Fitting an antibody to a cellobiose-specific IIA protein

One asparagine on a target helix sits enclosed by the antibody's light chain, which offers it hydrogen bonds from both backbone and side chain. It belongs to the cellobiose-specific IIA component of the PTS system from Lactobacillaceae.

Target: MDEKQLQKAMNLIAYAGNSRSQSVIAMNLAEEGEIEKARQQLEAAKKELHQAHNIQTAWMSAEMNGENVEKSLLLIHSQDHFMAADIMLTVAEKYINLNQQLKKLEEHD

Starting antibody Fv: VH: EVQLVQSGAEVKKPGSSVKVSCKASGYIFSIYLISWVRQAPGQGLEWMGVILPIYDTTNYAQKFQGRVTITADESTSTAYMELSSLRSEDTAVYYCARLDILSGTFFAYWGQGTLVTVSS VL: NFMLTQPHSVSESPGKTVTISCTRSSGDGNFLGLQWYQQRPGSAPTTVIYEYYKRPSGVPDRFSGSIDSSSNSASLTISGLKTEDEADYYCQSFEPGLGGMVFGGGTKLTVL

Folding the sequences together gives this model.
Amino acid sequence: MDEKQLQKAMNLIAYAGNSRSQSVIAMNLAEEGEIEKARQQLEAAKKELHQAHNIQTAWMSAEMNGENVEKSLLLIHSQDHFMAADIMLTVAEKYINLNQQLKKLEEHD
Amino acid sequence: EVQLVQSGAEVKKPGSSVKVSCKASGYIFSIYLISWVRQAPGQGLEWMGVILPIYDTTNYAQKFQGRVTITADESTSTAYMELSSLRSEDTAVYYCARLDILSGTFFAYWGQGTLVTVSS
Amino acid sequence: NFMLTQPHSVSESPGKTVTISCTRSSGDGNFLGLQWYQQRPGSAPTTVIYEYYKRPSGVPDRFSGSIDSSSNSASLTISGLKTEDEADYYCQSFEPGLGGMVFGGGTKLTVL
């Protein structure tokens, strides 16, 4: 693994981890009744996940073009971060929708 | 229990080099990133660089590029930071710190620090 | 490249609440992870907050972290201040492209 591949792996992990954390923050905002802020936070999470996806896609394209792409435990681990962030994004969106409905119900009681 | 134990304080002359060690225990040394961070007297924390021991792959802060060398010895679970062409402004406490990238979090265990004094 | 800006010092009385800010200098990016470290005089730093809001085991829940995307800032809040909280506090984030850590300049908390 050369320095550039270490940097890409670290960036993928950082963007994916950040997206996951942003999704959790969005869910916390929704619990507090801040639905619009929660959705803005979720949009930030989507943008971060897109950055992680771009790194992943660039790696796959380089391998398909016959470039030497070193496979490592760190690279494999970075895919776990990506998957966790992707799932969390879906969960957070549904969690925000649920809290929005709960807020509407509480307002009509 | 994760521990990072650093080598003792050093006094160096300008123009010389220093090599600080950081012996790790309580975890699988090879698969965790080790960063080096310094703190000049009365000043803040300054990141110097990082190593991934299993691949011996480094990344250095631009300020230290060309003067810093970070290495690791997997057989002794020890990381090293060498800083060359020392100046008086390199007087600082030097810390090693572990990044916890495998758990999906970025937090560090810290060594106790090594005071390096550069004086004529 | 970006910088993390913190107030140089803050002070407050025991039992009160203090908030320490950390602001990212570039306008276009979010933080990429955010940690808070406590450093008492003569000691190595210790982590009090990681990933914006999480507390390591042993850190009391009167320490909390938050983020304000509208002001591109994060905050460490310490409620129920105790004299042992008197320390320097640093925020830290990740810098993409270099794979490195960026520290804020540090904030000296005085408990009067």
């Amino acid at each position: 693994m050369d320095e550039k591949q270490l940097q890409k792996a670290m960036n993928l992990i950082a963007y994916a981890g950040n997206s996951r954390s942003q999704s959790v923050i969005a869910m916390n905002l929704a619990e507090e009744g801040e639905i619009e802020k929660a959705r803005q936070q979720l949009e930030a999470a989507k943008k971060e996940l897109h950055q992680a996806h771009n790194i992943q896609t660039a790696w796959m394209s380089a391998e398909m073009n016959g470039e030497n792409v070193e496979k490592s435990l760190l690279l494999i681990h970075s895919q776990d971060h990506f998957m966790a962030a992707d799932i969390m994004l879906t969960v957070a969106e549904k969690y925000i929708n649920l809290n929005q409905q709960l807020k509407k119900l509480e307002e009509h009681d | 229990e994760v521990q990072l134990v650093q080598s003792g304080a050093e006094v160096k002359k300008p123009g010389s080099s220093v090599k600080v060690s950081c012996k790790a225990s309580g975890y699988i040394f090879s698969i965790y990133l080790i960063s080096w961070v310094r703190q000049a007297p009365g000043q803040g924390l300054e990141w110097m660089g990082v190593i991934l021991p299993i691949y011996d792959t480094t990344n250095y802060a631009q300020k230290f590029q060309g003067r810093v060398t970070i290495t690791a010895d997997e057989s002794t679970s020890t990381a090293y930071m060498e800083l060359s062409s020392l100046r008086s402004e390199d007087t600082a406490v030097y810390y090693c710190a572990r990044l916890d990238i495998l758990s999906g979090t970025f937090f560090a265990y810290w060594g106790q620090g090594t005071l390096v004094t550069v004086s004529s | 490249n970006f910088m993390l800006t913190q107030p140089h010092s803050v002070s407050e009385s025991p039992g009160k609440t203090v908030t320490i800010s950390c602001t990212r200098s570039s306008g276009d990016g979010n933080f990429l992870g955010l940690q808070w470290y406590q450093q008492r005089p003569g000691s190595a730093p210790t982590t009090v907050i990681y990933e914006y809001y999480k507390r390591p085991s042993g850190v009391p829940d009167r320490f909390s972290g938050s983020i304000d995307s509208s002001s591109n800032s994060a905050s460490l809040t310490i409620s129920g201040l105790k004299t042992e909280d008197e320390a320097d506090y640093y925020c830290q984030s990740f810098e993409p492209g270099l794979g490195g850590m960026v520290f804020g300049g540090g904030t000296k908390l005085t408990v009067l």

The structures and changes in binding described here are all predicted, and none is measured. Numbering runs sequentially along each chain. Antibody residues are marked heavy or light, and the rest are the target's.

The asparagine is N18. Around it, the light chain covers A14, Y15 and I25, while the heavy chain reaches M1, L6, M10 and H77. This design is the first baseline.

With heavy N59Y + light Y52K + light F94H, the modelled interface deteriorates sharply. In the baseline, heavy N59 hydrogen-bonds to Q7, light Y52 lies across N18, S21 and I25, and light F94 covers M10 and A14. More polar replacements for those rings may fit poorly, but the variant has no reliable placement to inspect.

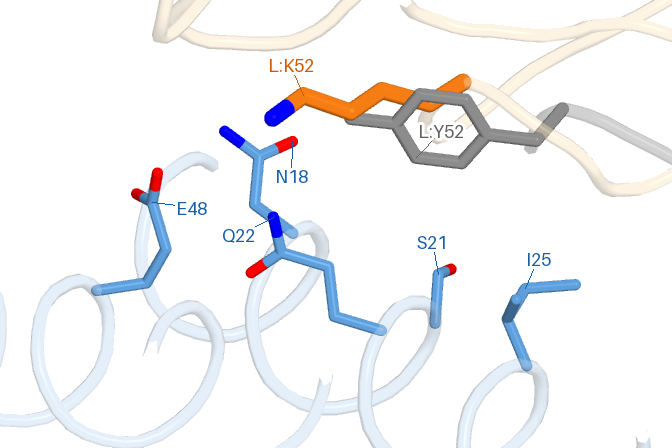
Light Y52K near N18, S21 and I25, with the old side chain gray, the new one orange and target residues blue. Each close-up shows one of several predicted models, with close polar atoms joined by dashes; the discussion ignores those that don't recur across predictions.

The modelled interface also deteriorates with heavy Y55I + heavy I101L + light G33H. Heavy Y55 originally rests on M1 and S72, while the backbones of heavy I101 and light G33 bond to H77 and N18 respectively. The new complex is too uncertain to reveal the cause.

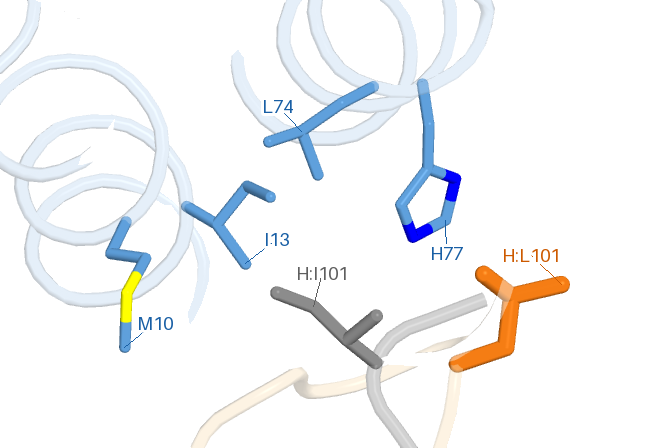
Heavy I101L near target M10, I13, L74 and H77.

Heavy L33M + heavy L102T makes the modelled interface deteriorate. The methionine keeps the contact with M10, and the threonine settles against I13 and H77. However, light L32 loses its packing on A14, which may outweigh the gain.

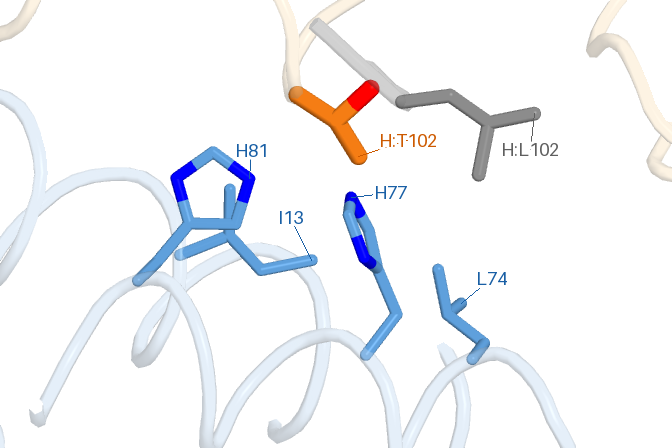
Heavy L102T near target I13 and H77, with the old binder laid onto the new pose.

Heavy T58R + light G33T + light Y53T leaves the modelled interface about level. Light T33 keeps the backbone bond to N18 and adds contact with A14, but light T53 gives up the tyrosine's hold on V24 and I25. Heavy 58 stays peripheral. Gain and loss plausibly cancel.

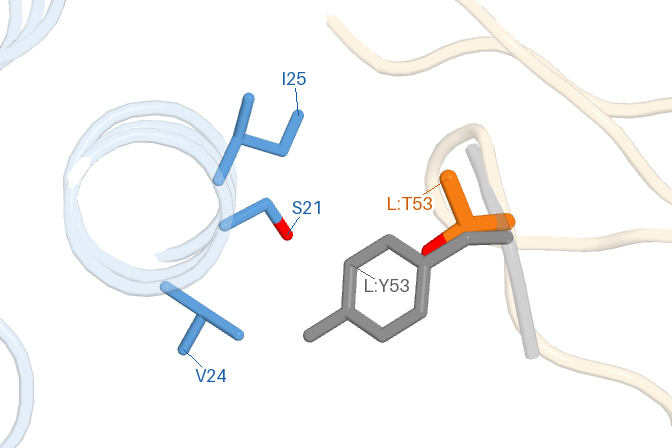
Light Y53T near target V24 and I25.

For heavy Y55W + heavy S103G + light G97A, the modelled interface hardly changes. Tryptophan covers M1 and S72 as tyrosine does, and heavy 103 only grazes the target either way. Light 97 loses its backbone bond to N11, apparently at little net cost.

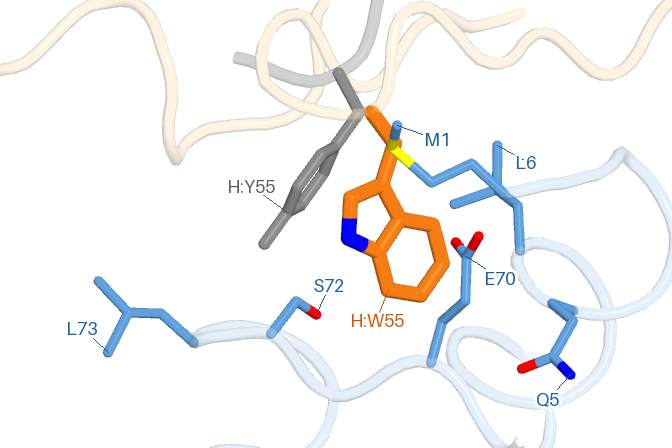
Heavy Y55W near target M1 and S72.

After heavy T58N + light Y52T, the modelled interface holds steady. Heavy 58 remains marginal. Light T52 keeps I25 but releases N18 and S21, and a new hydrogen bond from light N30 to E48 may compensate. The starting design is still the baseline.

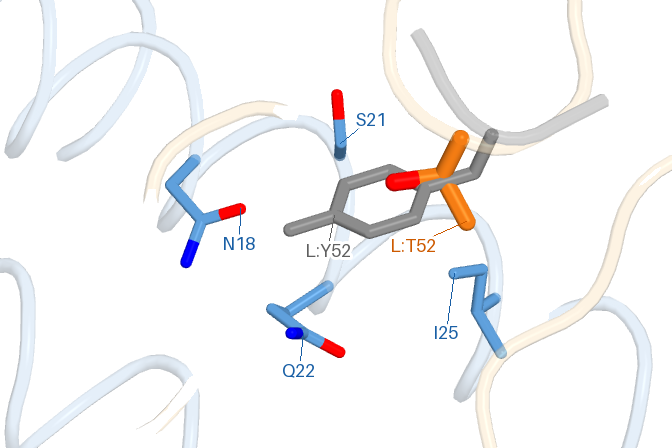
Light Y52T near target N18, S21 and I25.

With light N30R + light F94Y, the modelled interface improves. The long, positive arginine forms a salt bridge with E48, which asparagine scarcely reaches. Tyrosine preserves the ring's contact with M10 and A14 and adds packing and a hydrogen bond to N11, presumably through its hydroxyl. Either edit could be responsible, and both enter the baseline.

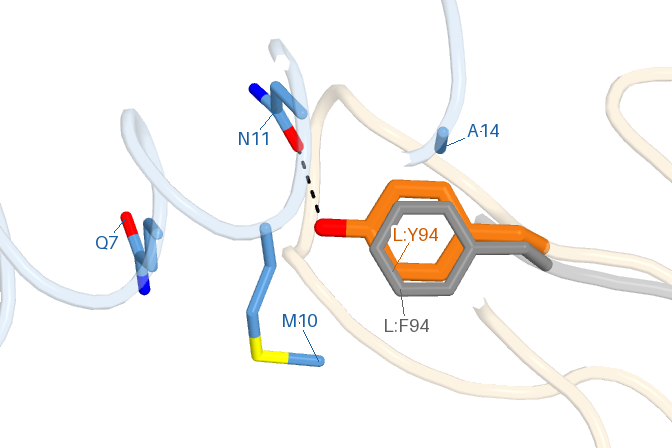
Light F94Y near target M10, N11 and A14.

Light Y52F + light Y94L + light P96V causes the modelled interface to deteriorate badly. Light F52 touches only N18 and has no hydroxyl to bond with it. Light L94 keeps M10 but loses N11 and A14, and light V96 merely brushes Y15. Contact thins at all three positions, so the blame cannot be assigned to one.

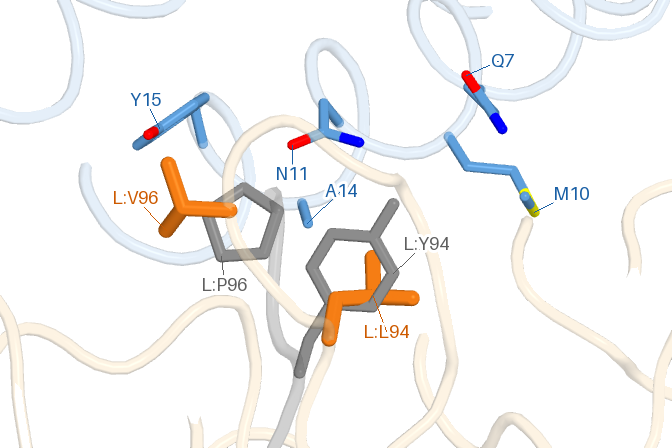
Light Y94L + light P96V near target M10, N11, A14 and Y15.

Under heavy L102V + light Y94F + light P96M, the modelled interface again deteriorates greatly. The edits alter a leucine lying on H77, remove the hydroxyl near N11 and replace the proline against Y15. Proline's rigidity may help shape its loop, but no dependable complex emerges to check that.

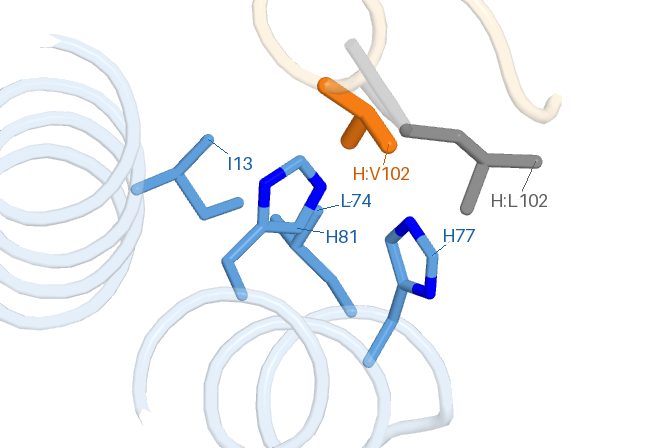
Heavy L102V near target H77 and H81.

Heavy L102E + light L32I + light Y53M improves the modelled interface, and all three edits are carried forward. The contacts explain little, since each edited residue touches less. Heavy E102 draws back from H77 and H81, light I32 keeps A14 and Y15 but leaves N18, and light M53 keeps only I25. Elsewhere, heavy Y55 trades contact with E70 for a hydrogen bond to the L73 backbone, which may help.

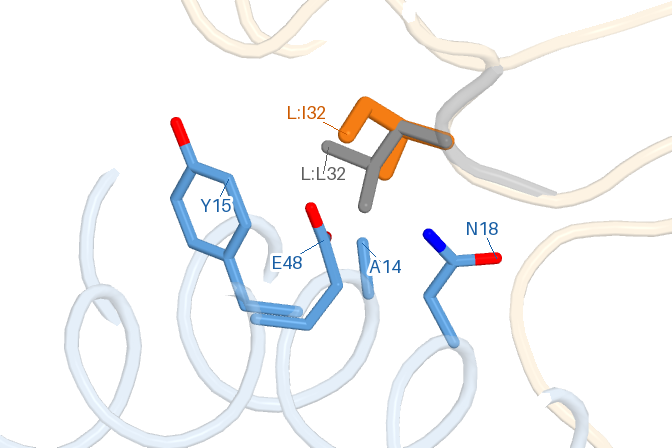
Light L32I near target A14, Y15 and N18.

With heavy T57Y + light P96V, the modelled interface deteriorates severely. The small threonine bonds to the M1 backbone, whereas the bulky tyrosine reaches E3 and Q7 instead, and neighbouring heavy Y55 loses S72 and L73. Light V96 still meets Y15 but lacks proline's backbone bond to N11. Both loops may be unsettled.

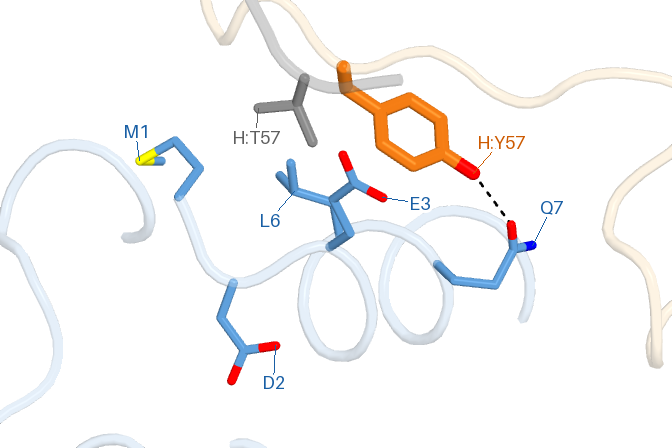
Heavy T57Y near target M1, E3, L6 and Q7.

Given heavy V50L + heavy N59S + light E51Q, the modelled interface deteriorates. Heavy 50 stays on M10, and heavy 59 switches its hydrogen bond from Q7 to E3. Neutral light Q51 cannot keep the salt bridge with R20, a likely cost, although light P96 also loses its bond to N11.

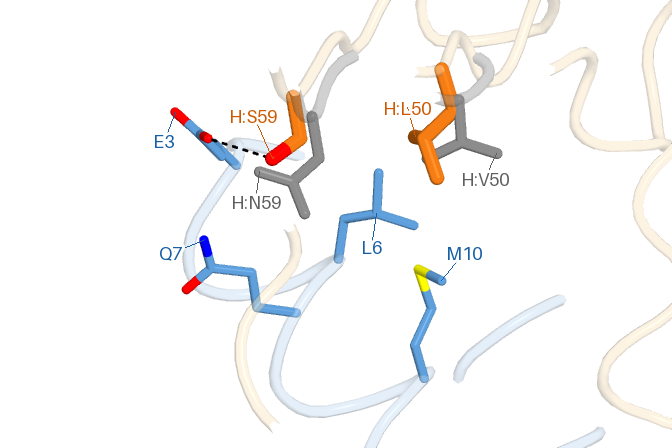
Heavy N59S + heavy V50L near target E3, Q7 and M10.

Heavy E102L + light M53Y + light Y94L makes the modelled interface deteriorate steeply, and the antibody cannot be placed with confidence. The first two edits restore residues that earlier baselines tolerate. Suspicion therefore falls on losing the tyrosine that spans M10, N11 and A14.

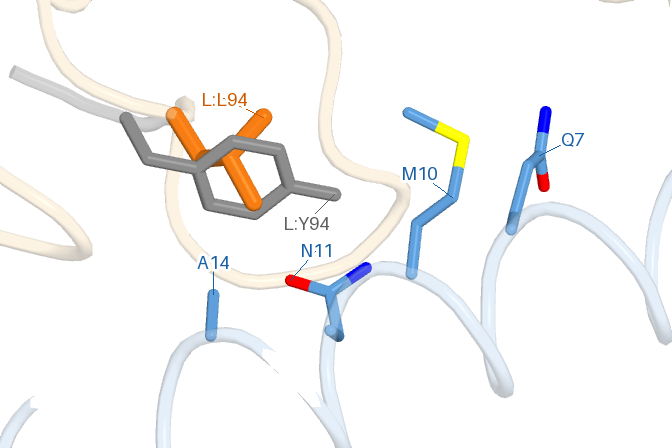
Light Y94L near target M10, N11 and A14.

In the variant heavy I54F + light R30S + light Y94L, the modelled interface deteriorates by a wide margin. Heavy F54 finds no lasting contact, and light S30 replaces the E48 salt bridge with a hydrogen bond. Light L94 again keeps only M10, while light P96 comes away from N11 and Y15, suggesting that the tyrosine supports its loop.

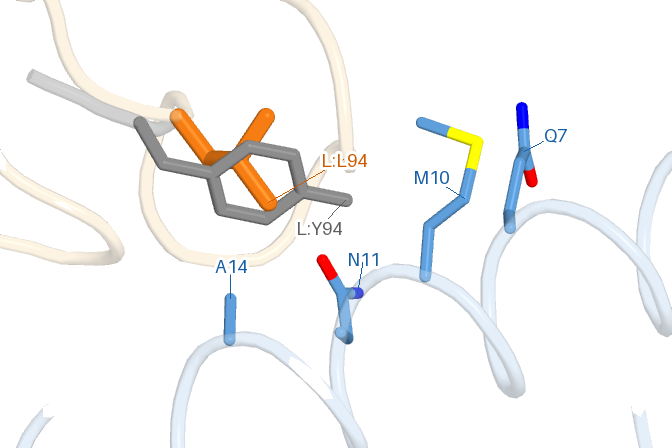
Light Y94L beside target Q7, M10, N11 and A14.

With heavy I101Q + light G33L + light L98I, the modelled interface improves, giving a new baseline. Light L33 retains the backbone bond to N18 and lays a side chain against G17 and N18, plausibly filling space that glycine leaves empty. Heavy Q101 exchanges packing on H77 and a backbone bond to H81 for a backbone bond to H77, and light 98 still only skims Q7. Light M53 also gains V24, so the credit may be shared.

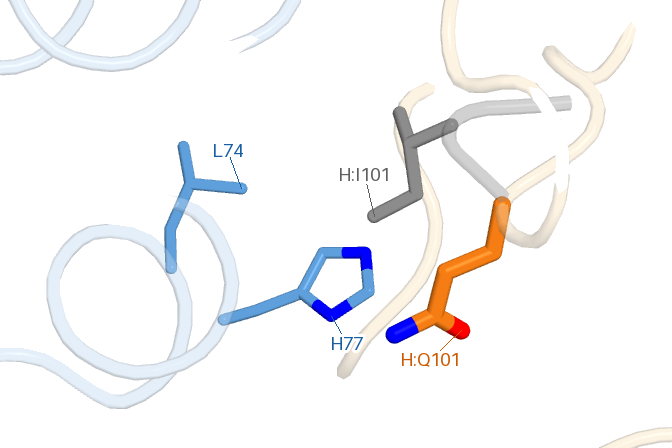
Heavy I101Q near target L74 and H77.

This variant is the best overall, and its predicted binding is far better than at the start. It carries heavy I101Q + L102E and light N30R + L32I + G33L + Y53M + F94Y + L98I.

Final design: VH: EVQLVQSGAEVKKPGSSVKVSCKASGYIFSIYLISWVRQAPGQGLEWMGVILPIYDTTNYAQKFQGRVTITADESTSTAYMELSSLRSEDTAVYYCARLDQESGTFFAYWGQGTLVTVSS VL: NFMLTQPHSVSESPGKTVTISCTRSSGDGRFILLQWYQQRPGSAPTTVIYEYMKRPSGVPDRFSGSIDSSSNSASLTISGLKTEDEADYYCQSYEPGIGGMVFGGGTKLTVL

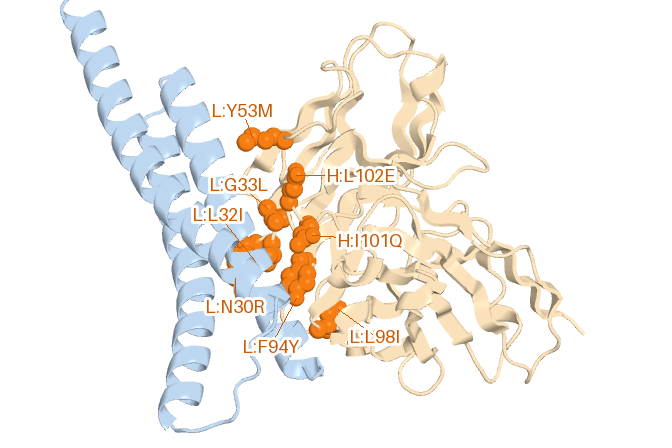
The final complex, with the target pale blue, the binder pale orange and side chains that differ from the start as orange spheres.

Because edits always come in groups, the preferences of single positions are inferences. The predictions favor tyrosine at light 94 across M10, N11 and A14, with proline at light 96 against Y15. They favor opposite charges on the flanks: arginine at light 30 for E48 and glutamate at light 51 for R20. Nonpolar side chains suit light 32, 33 and 53, along the helix from A14 to I25. N18 is held by backbone bonds from light 31 and 33, and the ring at light 52 appears replaceable.

On the heavy chain, the predictions favor an aromatic at 55 and a small hydrogen-bonding residue at 57 beside the target's N-terminus, while 101 and 102 accept polar side chains. They argue against leucine at light 94, replacing light P96, removing either salt bridge, or adding bulk at heavy 57.